# Mutating a nanobody against a mycobacterial HepT toxin

A tryptophan on one of the target's helices is the landmark of this site, next to a short loop with accessible backbone groups. The target is a HepT family RNase toxin from a type VII toxin-antitoxin system of Mycobacterium sp., and the binder is a 115-residue nanobody. Every structure here is a computer prediction, and so is every verdict on binding; nothing is measured.

Target: FLTAIEGCISIAHHVAASEGWEAPDSNADAMRSLGRHGVISAELAGVMARAAGFCNLLVHRYETIDDNAVVSFLDHLDQLDYYIGSALGWLEA

Starting nanobody: QVQLQESGGGLVQAGGSLRLSCAASGSDVSLNQVTWYRQAPGKQREWVATMASSGEKYYASSVEGRFTLSRDNAKNTVYLQMNSLKPEDTAVYYCNLLDGTPHYWGQGTQVTVSS

Numbering runs sequentially along each chain, without an antibody scheme. Mutated residues are always the nanobody's, and the partners they touch are the target's. Each variant is built on the running best, initially the starting sequence.

## Q33R + N96S

Q33 in CDR1 hydrogen-bonds to the backbone of target I40 and A42 and lies against S41, while N96 in CDR3 grazes G38 and W90. Predicted affinity falls far below the running best. No reliable pose emerges, possibly because arginine cannot reproduce glutamine's backbone bonds.

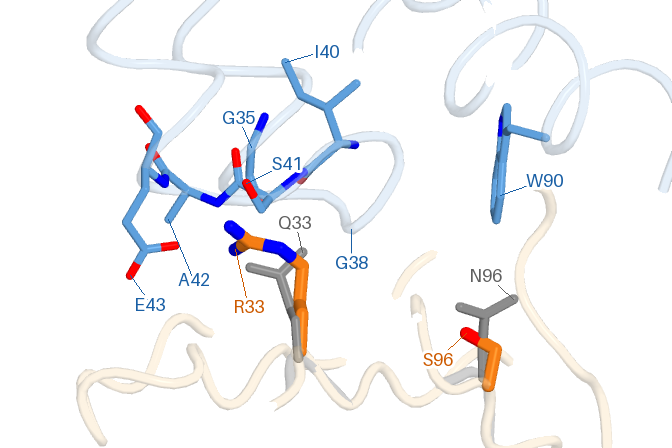
Q33R + N96S overlaid on the earlier pose near I40, A42 and W90, with old side chains gray, new ones orange and target residues blue. Dashes in these pictures mark polar contacts in a single prediction; the description keeps to bonds found in a majority of the models.

## S53G + L98Y + T101D

S53 in CDR2 has no consistent partner. In CDR3, L98 rests on I40 and S41, and T101 touches G85 while its backbone bonds to S86. This variant is predicted to bind much less tightly. Its placement is uncertain, so no single culprit stands out.

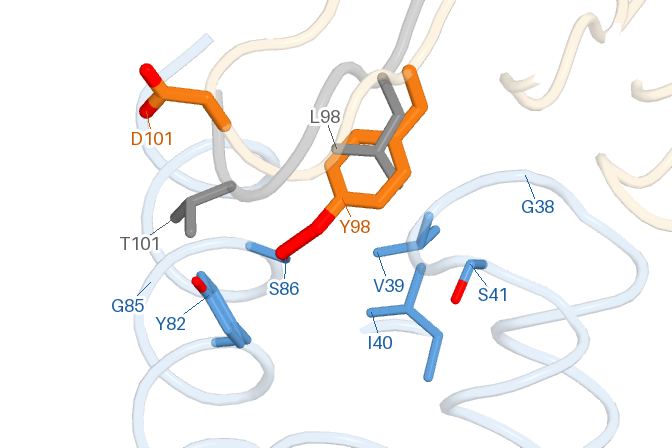
L98Y + T101D near I40, S41, G85 and S86.

## T50Q + Y58E

Both CDR2 residues engage target R36, T50 bonding to its backbone and Y58 leaning on it. The pair badly hurts modelled binding, leaving no dependable complex. Glutamate looks like a natural partner for arginine, but an aromatic face may matter more here.

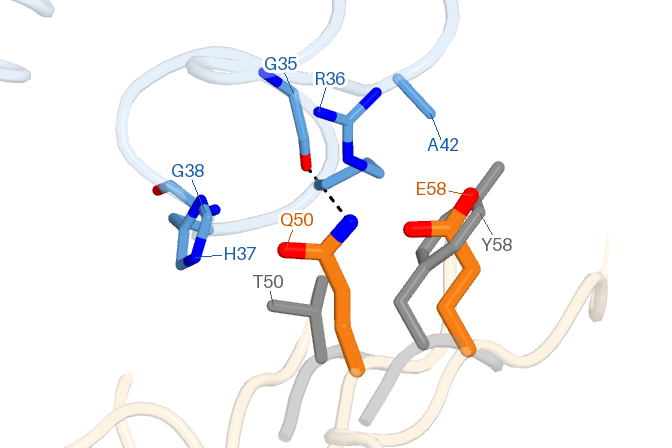
T50Q + Y58E around R36.

## S53P + H103N

S53 makes no lasting contact, whereas H103 in CDR3 bonds to the backbone of V39 and S86 and sits against V39 and W90. Expect much weaker binding. The pose is unresolved; asparagine may not replace the ring's packing, or proline may distort CDR2.

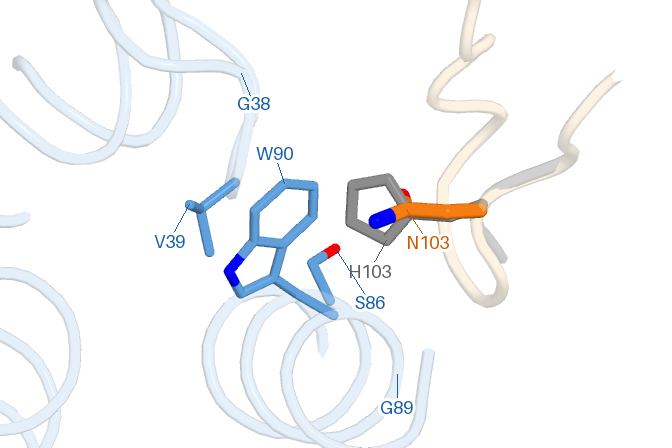
H103N overlaid on the earlier pose near V39, S86 and W90.

## T35V + S53E + H103Y

T35 in CDR1 lies against G38, S53 is free, and H103 engages V39, S86 and W90. The bottom line is far poorer predicted binding, with no trustworthy pose. Tyrosine keeps a ring but lacks histidine's nitrogens, which could cost the backbone bonds.

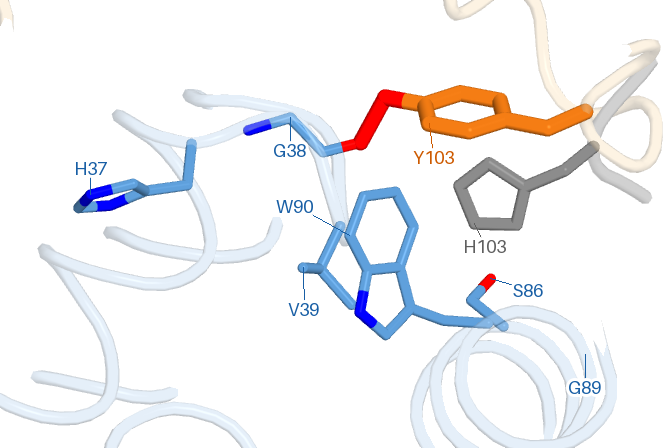
H103Y near V39, S86 and W90.

## T50L + Y58W + N96F

T50 and Y58 contact R36, and N96 just brushes G38 and W90. The modelled association is far weaker than in the running best, and docking is uncertain. Leucine has no hydroxyl to offer R36 and phenylalanine adds bulk, but the effects cannot be separated.

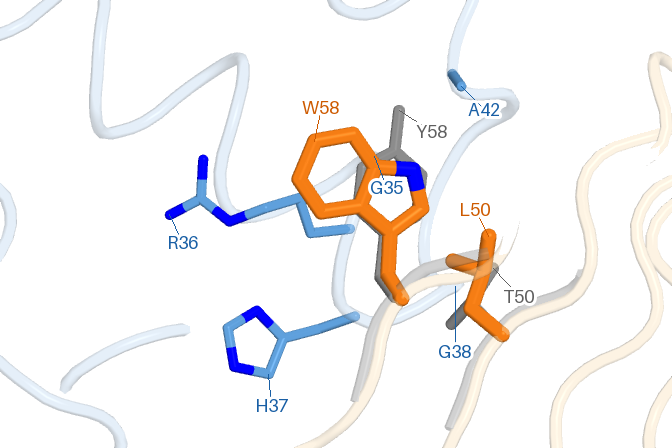
Y58W + T50L overlaid on the earlier pose near R36 and A42.

## Q33G + T35N + G100R

Q33 holds the backbone of I40 and A42, T35 meets G38, and G100 in CDR3 skims S86. Predicted affinity drops sharply. No convincing complex forms, plausibly in part because glycine removes Q33's bonding amide.

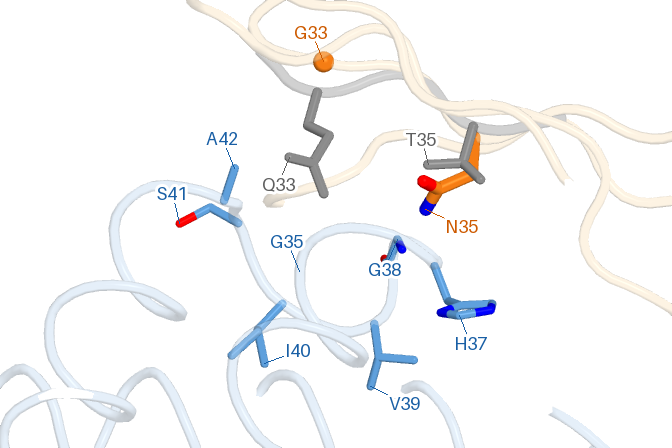
Q33G + T35N overlaid on the earlier pose near G38, I40 and A42.

## T35R + S53Y

Of these two, only T35 has a steady contact, with G38. The variant is predicted to bind far less tightly and has no settled pose. A glycine lets the nanobody approach closely, so there may be little room for arginine.

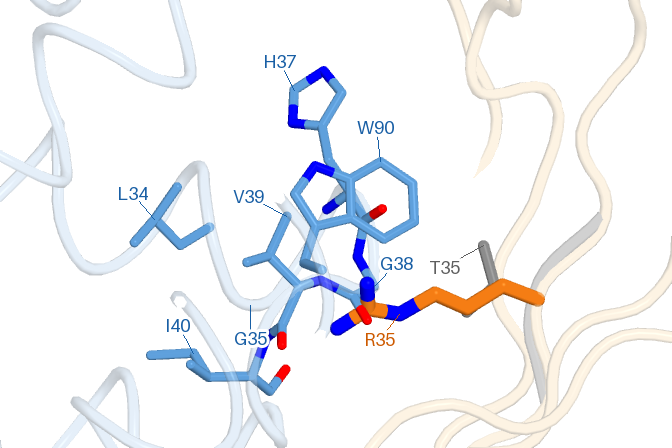
T35R near H37, G38 and V39.

## S53T + Y58S + H103Q

S53 is unengaged, Y58 covers R36, and H103 bonds to V39 and S86 beside W90. These mutations greatly harm computed binding. The complex is poorly defined, perhaps because both contacting rings are gone.

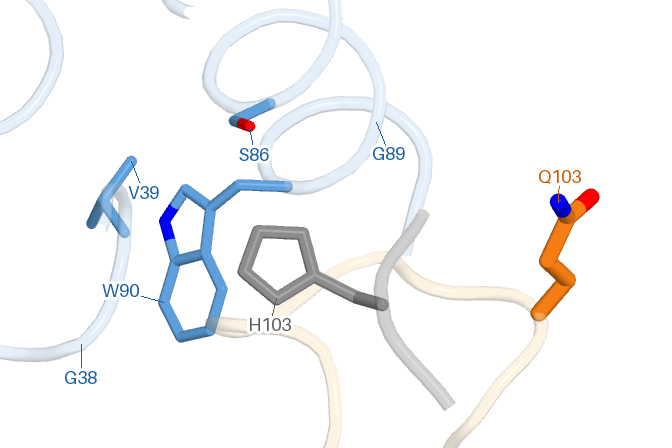
H103Q overlaid on the earlier pose near V39, S86 and W90.

## Y58F + L98V

Y58 rests on R36, and L98 on I40 and S41. The expectation is much weaker binding, without a credible pose. Both mutations are conservative, and the contacts do not explain so large a loss.

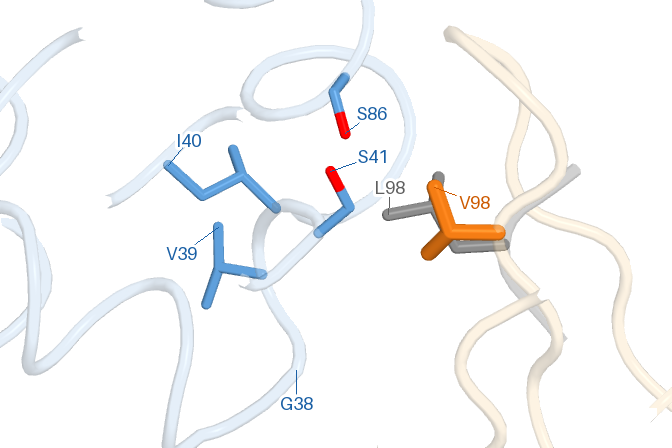
L98V near I40 and S41.

## Y58W + T101R

Y58 lies on R36, while T101 touches G85 and bonds through its backbone to S86. Predicted binding improves, and this variant becomes the running best.

W58 reaches A42 as well as R36, and T50 now packs against R36 too. R101 keeps threonine's contacts and adds a salt bridge and a hydrogen bond to target D81, the latter to its backbone. The broader ring and the charge pairing could each help. Y58W also appeared in an earlier losing variant, so T50L or N96F was probably the trouble there.

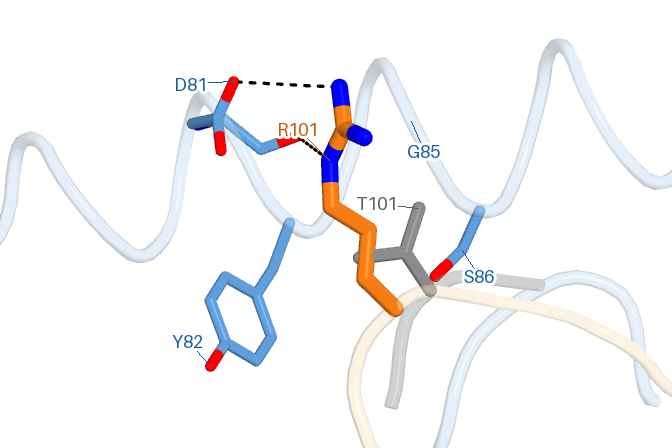
T101R near D81, Y82, G85 and S86.

## K57T + L98N + G100Y

K57 in CDR2 has no regular partner, L98 sits on I40 and S41, and the G100 backbone now bonds to S86. The modelled interaction is weaker than in the running best.

T57 stays out of contact, N98 bonds to the V39 backbone, and Y100 bonds to Q79 and leans on Y82. However, R101 loses its contacts with G85 and S86. The gains may not cover those losses and the missing leucine packing.

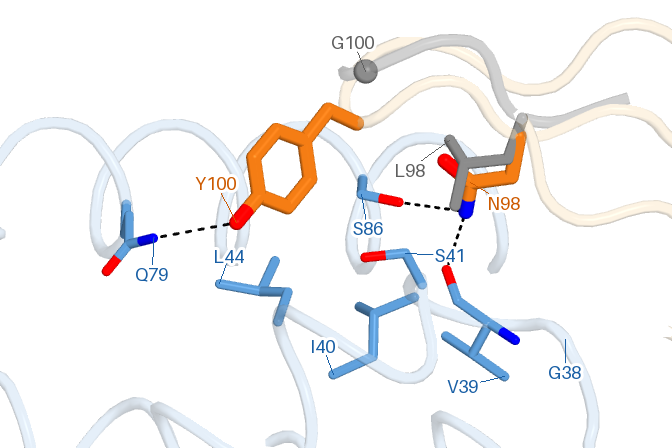
L98N + G100Y near V39, Q79 and S86.

## Q33T + L98M + G100M

Q33 and L98 both contact I40 and S41, with Q33 also bonding to A42 and G100 to S86. Computed affinity is greatly reduced, and no clear pose results. Threonine may be too short to make glutamine's bonds.

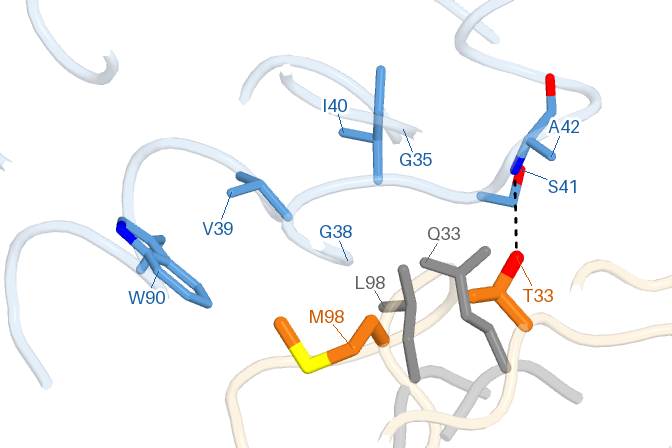
L98M + Q33T near I40, S41 and A42.

## L98N + G100Y + P102R

L98 lies against I40 and S41, G100 bonds to S86, and P102 in CDR3 has no stable contact. This variant is predicted to bind much more tightly, and all three mutations carry forward into the new running best.

Y100 nestles among E43, L44, Q79 and Y82 and hydrogen-bonds to Q79, a partly greasy, partly polar patch that suits tyrosine. N98 bonds to S86, and H103 gains a further bond there. R101 gives up its D81 salt bridge and its G85 and S86 contacts.

L98N + G100Y lost when combined with K57T, so the difference lies in adding P102R, keeping K57, or both. R102 has no steady partner either; removing proline may let CDR3 settle differently.

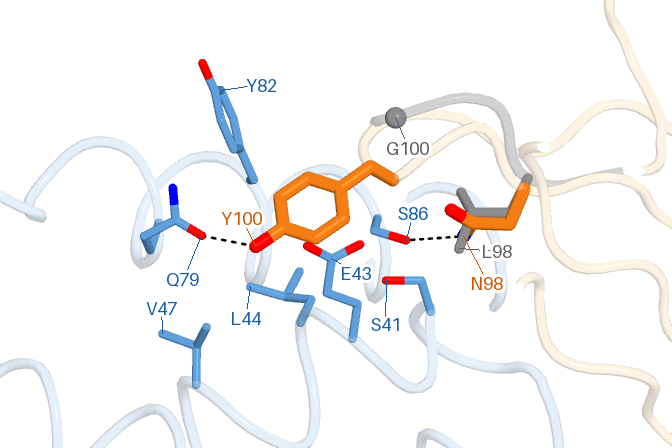
G100Y + L98N near E43, L44, Q79, Y82 and S86.

## T35L + T50S + Y100W

T35 meets G38, T50 holds R36, and Y100 fills the patch around L44 and Q79. The combination severely hurts predicted binding and leaves the pose in doubt. Tryptophan lacks tyrosine's hydroxyl, and leucine may crowd G38.

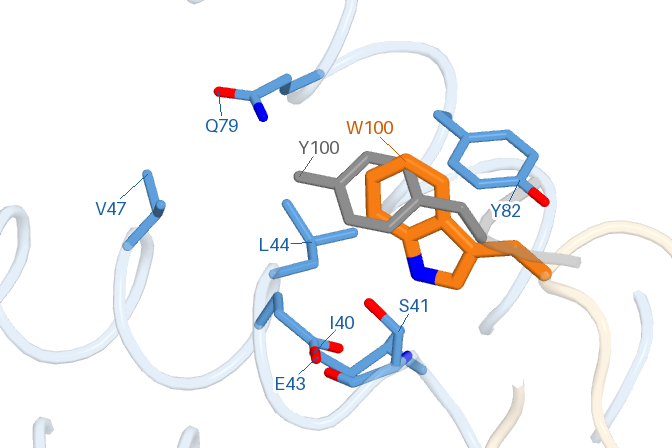
Y100W near E43, L44, Q79 and Y82.

## T35W + Y100W

T35 sits against G38, and Y100 bonds to Q79 while touching E43, L44 and Y82. Expect binding to be far weaker. No reliable arrangement appears, and either indole could be too bulky for its spot.

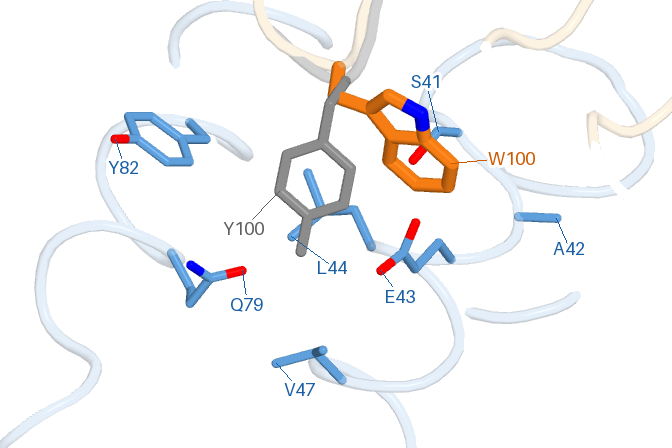
Y100W overlaid on the earlier pose near L44, Q79 and Y82.

## W58Y + N98L + R101I

W58 spans R36 and A42, N98 bonds to S86, and R101 now rests on Y82. The verdict is much poorer predicted binding.

Y58 touches only R36, L98 returns to I40 and S41, and I101 still meets Y82. Y100 loses E43 and L44, and framework Q44 loses a bond to target E19. New bonds from S53 to E43 and Y100 to Y82, plus H103 touching G89, apparently do not compensate. Y100's fit seems to depend on the residues around it.

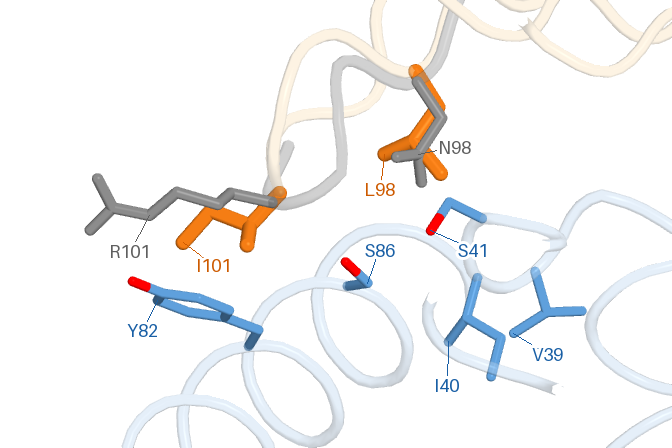
N98L + R101I near I40, S41, Y82 and S86.

## Q33I + T50Y

Q33 bonds to the backbone of I40 and A42, and T50 to that of R36. The modelled interaction is far weaker than in the running best, with no firm pose. Isoleucine's side chain cannot hydrogen-bond, and tyrosine is probably oversized at position 50.

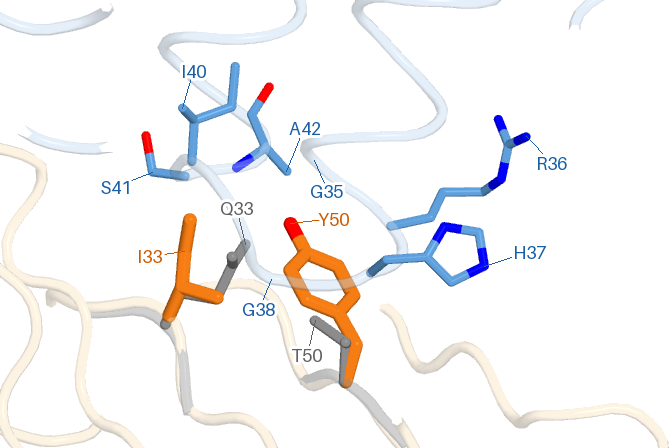
T50Y + Q33I overlaid on the earlier pose near R36, I40 and A42.

## What the target wants from a binder

The overall best carries Y58W + L98N + G100Y + T101R + P102R. It has a confidently modelled interface and is predicted to bind far better than the start.

Final nanobody: QVQLQESGGGLVQAGGSLRLSCAASGSDVSLNQVTWYRQAPGKQREWVATMASSGEKWYASSVEGRFTLSRDNAKNTVYLQMNSLKPEDTAVYYCNLNDYRRHYWGQGTQVTVSS

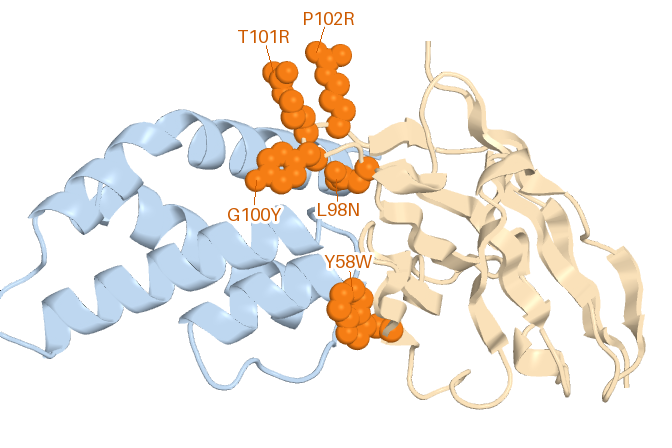
The final complex, with the target pale blue, the nanobody pale orange and side chains that differ from the start as orange spheres.

The predictions favor polar side chains that meet the target's backbone: Q33 at I40 and A42, T50 at R36, and H103 at V39 and S86. They also favor a small threonine at position 35, against G38. The unmutated framework contributes too, with Y37 and R45 engaging target W90, W47 on R36 and H37, Q44 bonding to E19, and W105 on A93.

The preferred additions are a broad aromatic at 58 over R36 and A42, and a tyrosine at 100 between L44, Q79 and Y82. That tyrosine does best alongside N98, R101 and R102, with K57 retained.

Avoid replacing Q33, T35, T50 or H103, or swapping Y100 for tryptophan, since every such variant fares far worse in the models. Mutations were always combined, so these preferences are inferences about each position.